A glutamate, flanked by an alanine and an asparagine, carried its negative charge on a loop of the target, a cupin type-2 domain-containing protein from Pseudomonadota. Other loops, stretches of strand and a little helix made up the rest of the site. The binder was a 67-residue minibinder with two helices. All structures and binding outcomes here were computed, with each verdict resting on a predicted interface and none on a measurement.

Target sequence: MKRFLMKTLPLLVLMSGSALAQSIEVDTLESRPTSIGSPDLFTGQPVIDPLFAETDYSSVTAGVVTFPPGARAAWHTHPAGQILVVTSGVGWVQTRGEERQEIRAGDVVRIPPDIEHWHGASAENSMTHIAIQEAVDGSAADWLSHVTDDEYAE

Starting binder: NDDIESMTDEFRLRYMASLERIIALLSRRLEVAEASGSEGAEEHAEELREMIEEVIARLEALEAALQ

A model of the two together, with the target as the first chain:
Amino acid sequence: MKRFLMKTLPLLVLMSGSALAQSIEVDTLESRPTSIGSPDLFTGQPVIDPLFAETDYSSVTAGVVTFPPGARAAWHTHPAGQILVVTSGVGWVQTRGEERQEIRAGDVVRIPPDIEHWHGASAENSMTHIAIQEAVDGSAADWLSHVTDDEYAE
Amino acid sequence: NDDIESMTDEFRLRYMASLERIIALLSRRLEVAEASGSEGAEEHAEELREMIEEVIARLEALEAALQ
Repeated sequence: MKRFLMKTLPLLVLMSGSALAQSIEVDTLESRPTSIGSPDLFTGQPVIDPLFAETDYSSVTAGVVTFPPGARAAWHTHPAGQILVVTSGVGWVQTRGEERQEIRAGDVVRIPPDIEHWHGASAENSMTHIAIQEAVDGSAADWLSHVTDDEYAE
Repeated sequence: NDDIESMTDEFRLRYMASLERIIALLSRRLEVAEASGSEGAEEHAEELREMIEEVIARLEALEAALQ
């Protein structure tokens, strides 16, 4: 029976020298407060819902970002790359030196390590994506200059 | 930026619809914060109300600019 597997939770959890939590954790919506993206890192006040941060056993970090029309991240890089999962709206992503690309609900964007890029909403639509990245040595991103209105319009 | 005055009404209406969706999102988060009894929940709810008021002000400016 499936319920008998729960009786076999490893004794190892209880025998460690520290009081390690070896159980399922549910991070409820109310435990993950919404914020506005910092104007140091964003243009146009995106709404950020945190999902999870680095733990002792996982370097993966994630958040949900909703960009109003025209809002966008500054130019930045990720030491282990980034995945964006677009859940609604129409957005843009651009690698420095390349043409801007349109992204839409349902799209998955894979950004390689150390590529200078930005992402945000298109001029006429909001956009929401999940952003997933790995921390390397405690850092998941290196932030650069803002995306100017001229760069955004290209 | 004088974005509102340079927009067409078609663009203004799309922008307004996007802002309405953002208000709905923030309002759902506000309900969660208001129902919470945890430390800091009321301060967070106040932040959300301020965010909502800013978005409403932008929405009203767009509405006033429609012809």

The starting binder could not be placed reliably on the target. It served as the first incumbent, the best design so far, from which each mutant was made and against which it was judged. Mutations always refer to the binder.

## Mutant 1: F11Y/S18N/E54Y

The F11Y/S18N/E54Y variant was predicted to bind less strongly than the incumbent. It added a hydroxyl and an amide to the first helix and exchanged an acid for an aromatic ring on the second. Neither design had a dependable position on the target, so no contact could explain the decline.

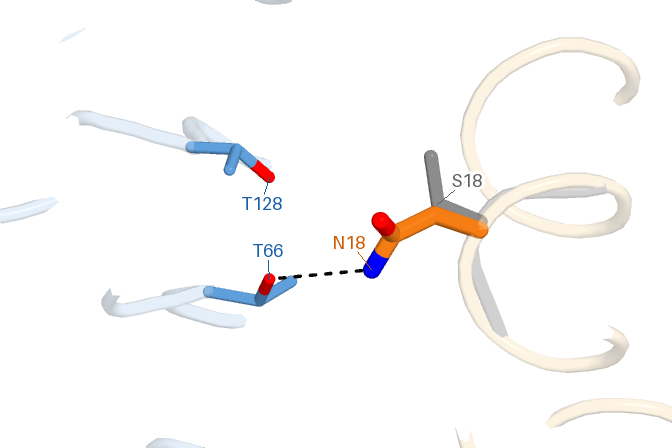
S18N near target T66 and T128, with the old binder laid onto the new pose; close-ups show the old side chain in gray, the new one in orange and target residues in blue. In every panel, a dashed line is a polar contact in that particular model; the discussion ignores those that don't recur across predictions.

## Mutant 2: L25K/M51N

L25K/M51N was expected to be detrimental to binding, relative to the incumbent. Each helix lost a hydrophobic side chain, to a charged lysine on the first and a short amide on the second. Less nonpolar surface was available to bury, but with the placement still uncertain, that explanation remained a guess.

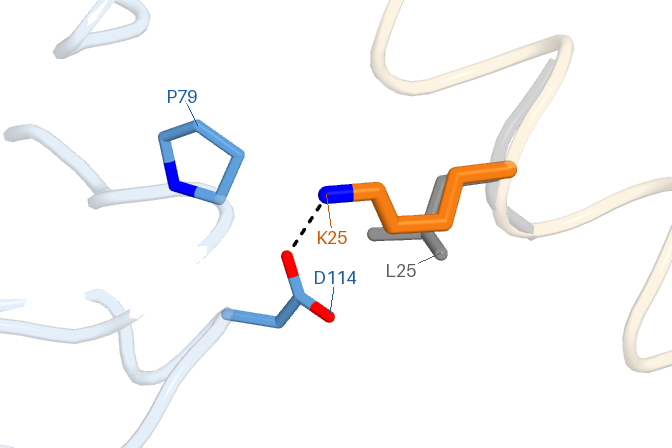
L25K with target P79 and D114, the old binder laid onto the new pose.

## Mutant 3: N1K/R29S

Benchmarked against the incumbent, N1K/R29S ranked lower for predicted binding. A positive side chain appeared in the N-terminal loop, while a long arginine on the first helix shrank to serine. No trustworthy interface emerged to separate their effects.

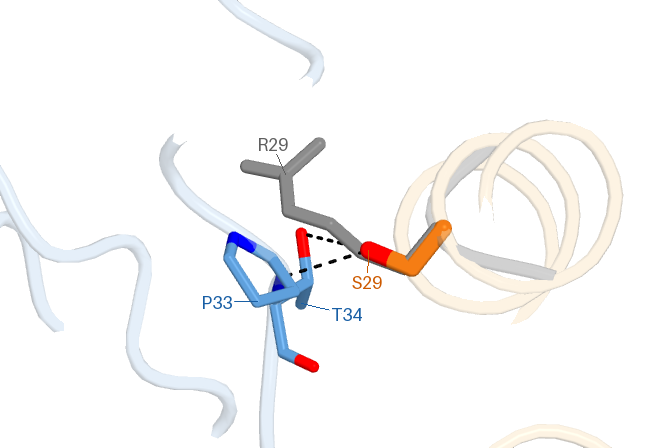
R29S with target P33 and T34, the old binder laid onto the new pose.

## Mutant 4: S18M/R29F

The S18M/R29F mutations compromised predicted affinity. Both made the first helix more hydrophobic, replacing a small hydroxyl group and a positive charge. The added nonpolar surface did not settle the binder onto any particular patch.

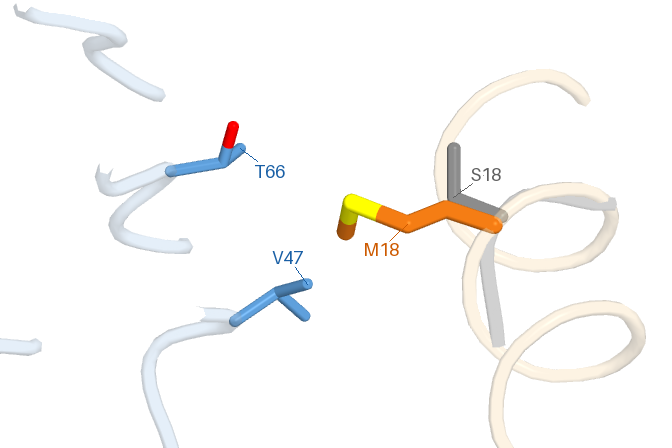
S18M with target V47 and T66, the old binder laid onto the new pose.

## Mutant 5: Y15M/R29I

The Y15M/R29I variant was predicted to bind more weakly. On the first helix, a flexible methionine replaced an aromatic ring and a branched isoleucine replaced arginine. Both positions lost a side-chain hydrogen-bond donor, though the model was too uncertain to show whether that mattered.

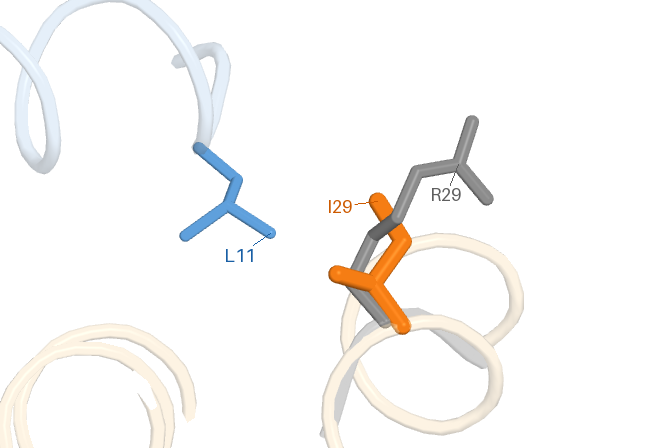
R29I with target L11, the old binder laid onto the new pose.

## Mutant 6: F11Y/L25F

F11Y/L25F was computed to be unfavorable for binding. Position 11 stayed aromatic and gained a hydroxyl, while position 25, farther along the same helix, took a bulkier ring. The docking remained unresolved and offered no reason for the loss.

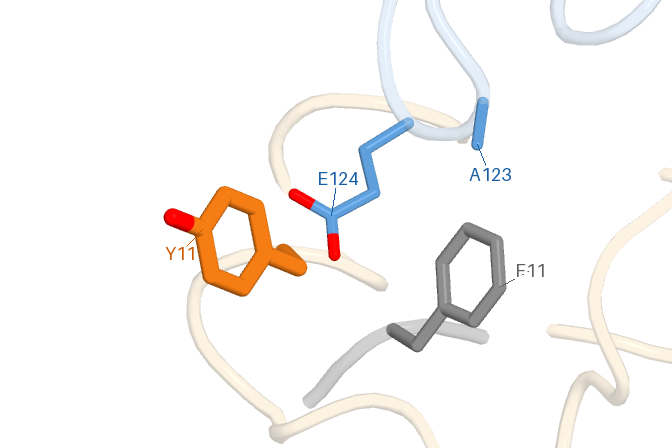
F11Y with target A123 and E124.

## Mutant 7: F11N/R29Y/E54Q

Set against the incumbent, F11N/R29Y/E54Q came out lower in predicted binding. It put a small amide at 11, a ring at 29 and a neutral amide at 54, again without a credible pose. Every mutant that had replaced R29 had fared worse, although each carried other mutations too. The starting binder remained the incumbent.

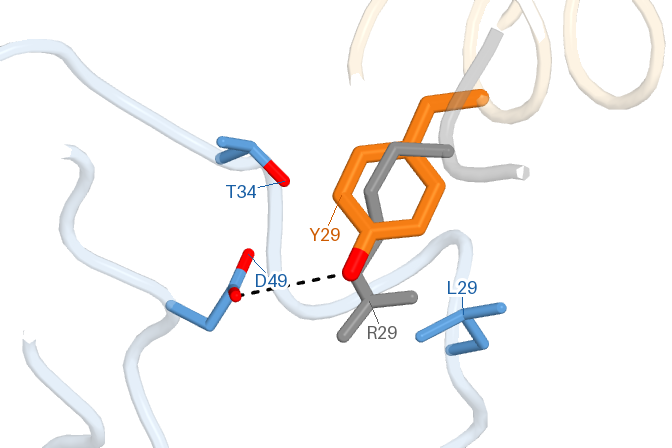
R29Y with target L29, T34 and D49.

## Mutant 8: F11K/H44N/M51Q

The F11K/H44N/M51Q mutations greatly boosted predicted affinity. Where no contacts could be assigned before, there was now a well-defined interface. Binder K11, on the first helix, lay against target E124 and formed a salt bridge with it. On the second helix, N44 hydrogen-bonded to the backbone of target T34, and Q51 rested against target I36 and Q45, hydrogen-bonding to the latter.

Each new side chain plausibly suited its surroundings: a positive charge beside an acid, a short amide beside loop backbone, and a longer amide able to both pack and bond. Such directional contacts may have fixed the binder's orientation, but no single mutation could be credited. All three were carried forward in the new incumbent.

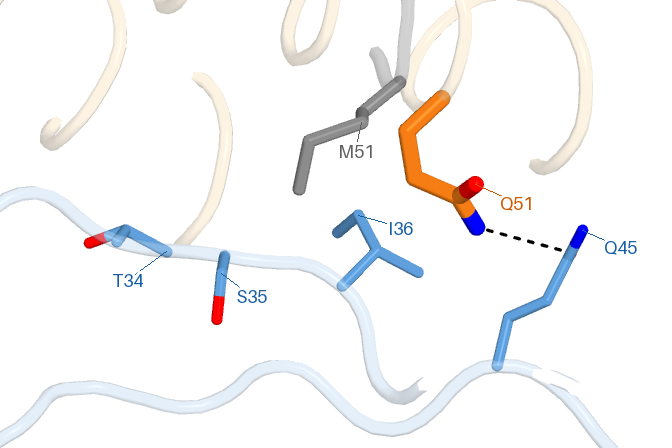
M51Q with target T34, S35, I36 and Q45.

## Mutant 9: K11H/R14I/Y15F

The K11H/R14I/Y15F variant was predicted to bind far less strongly. In the incumbent, K11 and R14 on the first helix both formed salt bridges with target E124, and Y15 leaned on target P69. The mutant no longer had a reliable pose. Histidine is shorter than lysine and mostly uncharged, and isoleucine is nonpolar, so the acidic loop may have been left without a suitable partner. The effect of removing the Y15 hydroxyl could not be isolated.

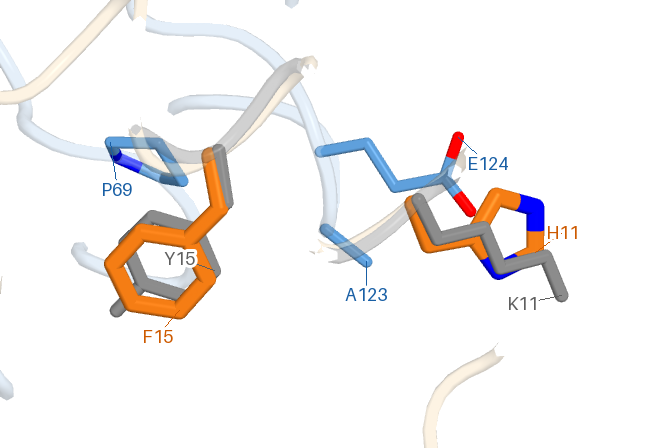
Y15F and K11H with target P69, A123 and E124, the mutant laid onto the earlier design's pose.

## Mutant 10: N1S/V32K

N1S/V32K was expected to be highly detrimental to binding. Binder N1, in the terminal loop, had only grazed target A123 and A153, whereas V32 on the first helix had sat against the target's helical L29 and E30. After the mutations, the placement became uncertain. V32K seemed the likelier cause: despite the nearby glutamate, a long charged side chain may have been a poor substitute for valine against a leucine.

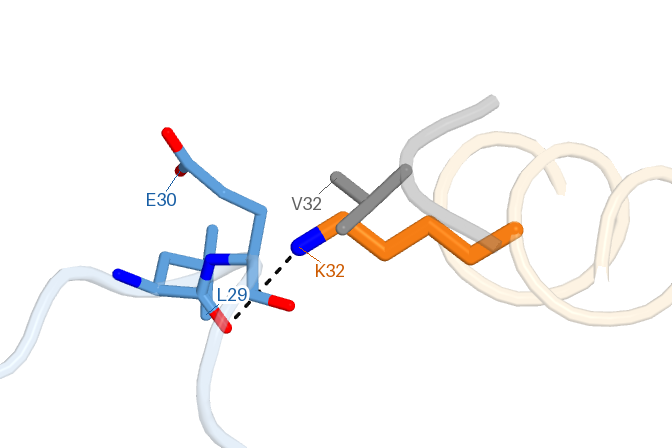
V32K with target L29 and E30.

## Mutant 11: K11F/R14L

Benchmarked against the incumbent, K11F/R14L ranked far lower for predicted binding. It restored the original phenylalanine at 11 and put leucine at 14, removing both salt bridges to target E124, and the defined interface dissolved. As in mutant 9, neither replacement was well suited to a carboxylate. Because the two positions had again changed together, their individual importance stayed open.

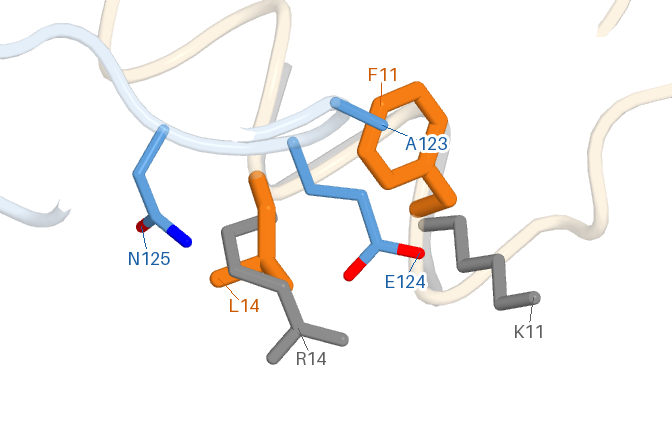
K11F and R14L with target A123, E124 and N125, the mutant laid onto the earlier design's pose.

## Mutant 12: T8S/L25R/Q51M

The T8S/L25R/Q51M mutations severely compromised predicted affinity. Binder T8, in the loop, had made no lasting contact. L25 had nestled against target V47 and T66 on the strands, and Q51 had engaged target I36 and Q45. The mutant could not be docked with confidence. Arginine brought a charge to a largely nonpolar patch, and methionine lacked the amide that had bonded to Q45; either could have been responsible.

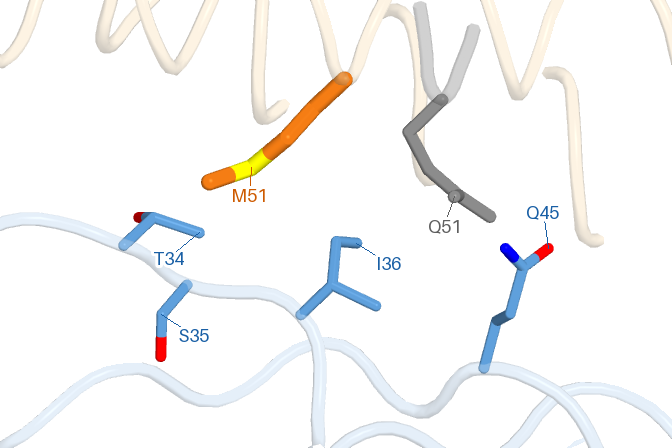
Q51M with target T34, S35, I36 and Q45.

## Mutant 13: E47V/Q51L

The E47V/Q51L variant was predicted to bind much more weakly. Both mutations lay on the second helix. Binder E47 had rested on target I36, which the shorter valine only brushed. L51 kept glutamine's packing against target I36 and Q45 but lost the hydrogen bond. Binder R29 gained packing against target D49, which did not compensate. Here the contacts remained readable, and they suggested that reach at 47, hydrogen bonding at 51, or both mattered more than added hydrophobicity.

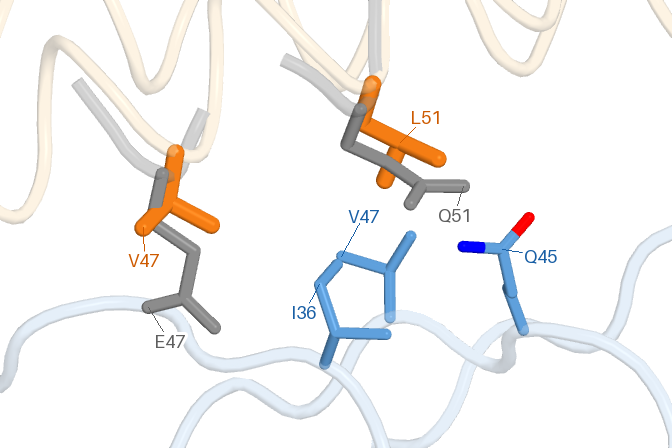
Q51L and E47V with target I36, Q45 and V47.

## Mutant 14: R29K/L48P

R29K/L48P was computed to be very damaging to binding. Binder R29 had lain along target L29 and T34 and formed a salt bridge with target D49, while L48 on the second helix had also pressed against T34. No dependable pose survived. Proline within a helix removes a backbone hydrogen bond and tends to kink it, which alone could have explained the result. Lysine kept the charge but lacked arginine's broad guanidinium group, and its own effect was unknown.

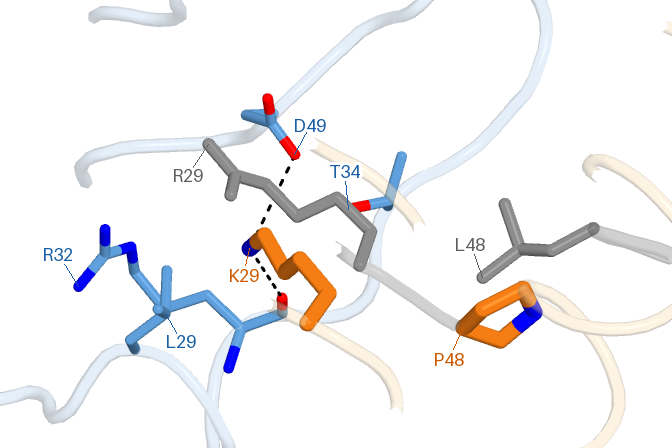
R29K and L48P with target L29, R32, T34 and D49.

## Mutant 15: R21N/N44S

Compared with the incumbent, R21N/N44S placed far lower in predicted binding. R21 on the first helix had made only glancing contact with target S126, while N44 had hydrogen-bonded to the backbone of target T34. The mutant's position on the target was unresolved. Serine may have been too short to keep that bond, although a contribution from R21N could not be excluded. Mutant 8 remained the incumbent.

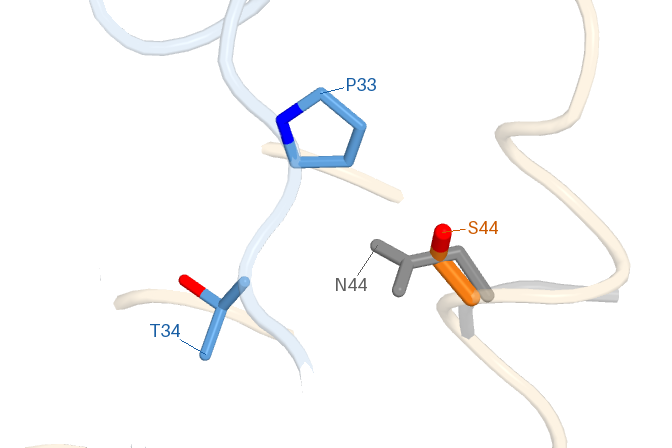
N44S with target P33 and T34, the mutant laid onto the earlier design's pose.

## Mutant 16: D2I/R14N

The D2I/R14N mutations raised predicted affinity by a wide margin. In the terminal loop, D2 had lacked a consistent partner, and I2 just reached target A123. On the first helix, R14's salt bridge to target E124 gave way to light contact between N14 and target E124 and N125. Binder Y15 gained a backbone-to-backbone hydrogen bond with E124.

The smaller, polar asparagine may have let the loop approach the helix more closely, and D2I removed a negative charge near that acidic loop. These were inferences, since neither mutation was tried alone. The R14 salt bridge was evidently dispensable here, so the declines in mutants 9 and 11 more plausibly reflected the loss of K11 or a hydrophobic residue at 14. Both mutations were kept.

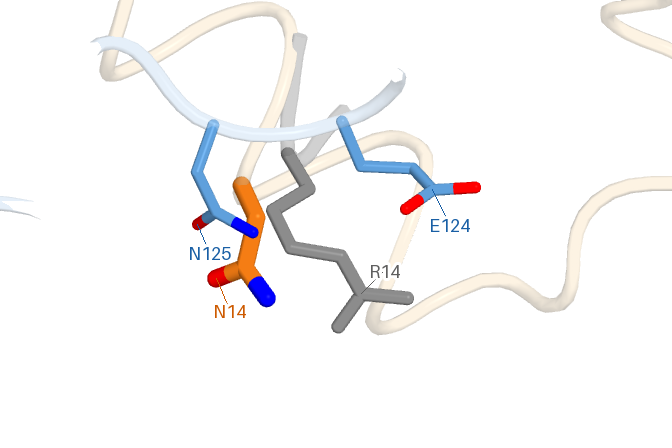
R14N with target E124 and N125.

## The final design and the target's preferences

Mutant 16 was the best design overall. It differed from the start by D2I/F11K/R14N/H44N/M51Q, had a confidently modelled interface and was predicted to bind far better.

Final binder: NIDIESMTDEKRLNYMASLERIIALLSRRLEVAEASGSEGAEENAEELREQIEEVIARLEALEAALQ

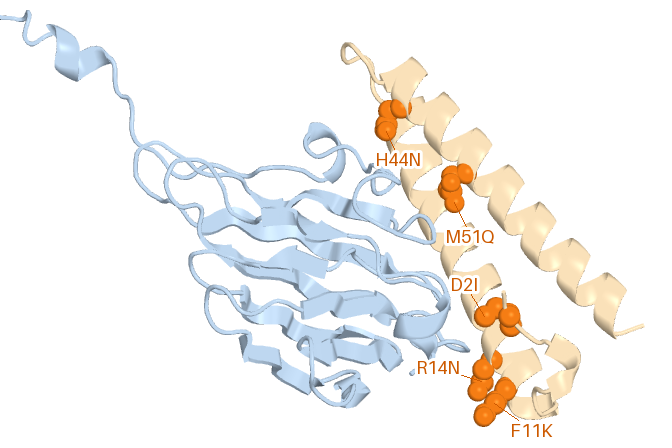
The whole final complex, with the target in pale blue, the binder in pale orange and the side chains that differ from the start as orange spheres.

At the target's E124 loop, the predictions favored lysine at binder position 11 and a small polar residue at 14. In the final model, M7, K11 and Y15 all lay against E124, with K11 now contributing packing rather than a salt bridge. Y15 also covered target P69 and bonded to E124 through its backbone. The small S18 fitted against target P69, N125 and S126, hydrogen-bonding to the S126 backbone.

Farther along the first helix, the predicted interface relied on aliphatic side chains: I22 on target P68, L25 on V47 and T66, L26 on V47, and V32 on L29 and E30. Among them, binder R29 supplied both length and charge, contacting target L29, hydrogen-bonding to T34 and forming a salt bridge with D49.

On the second helix, the predictions favored hydrogen-bonding groups with suitable reach: N44 for the backbone of target T34, and Q51 and E54 for target Q45. Binder L48 against T34 and Q51 against I36 added packing.

The predictions disfavored mutants with hydrophobic residues at 11 and 14, positive charges at 25 or 32, shorter side chains at 44 or 47, a nonpolar residue at 51, or proline in the second helix. Since every mutant combined several mutations, these warnings applied most firmly to the combinations tried.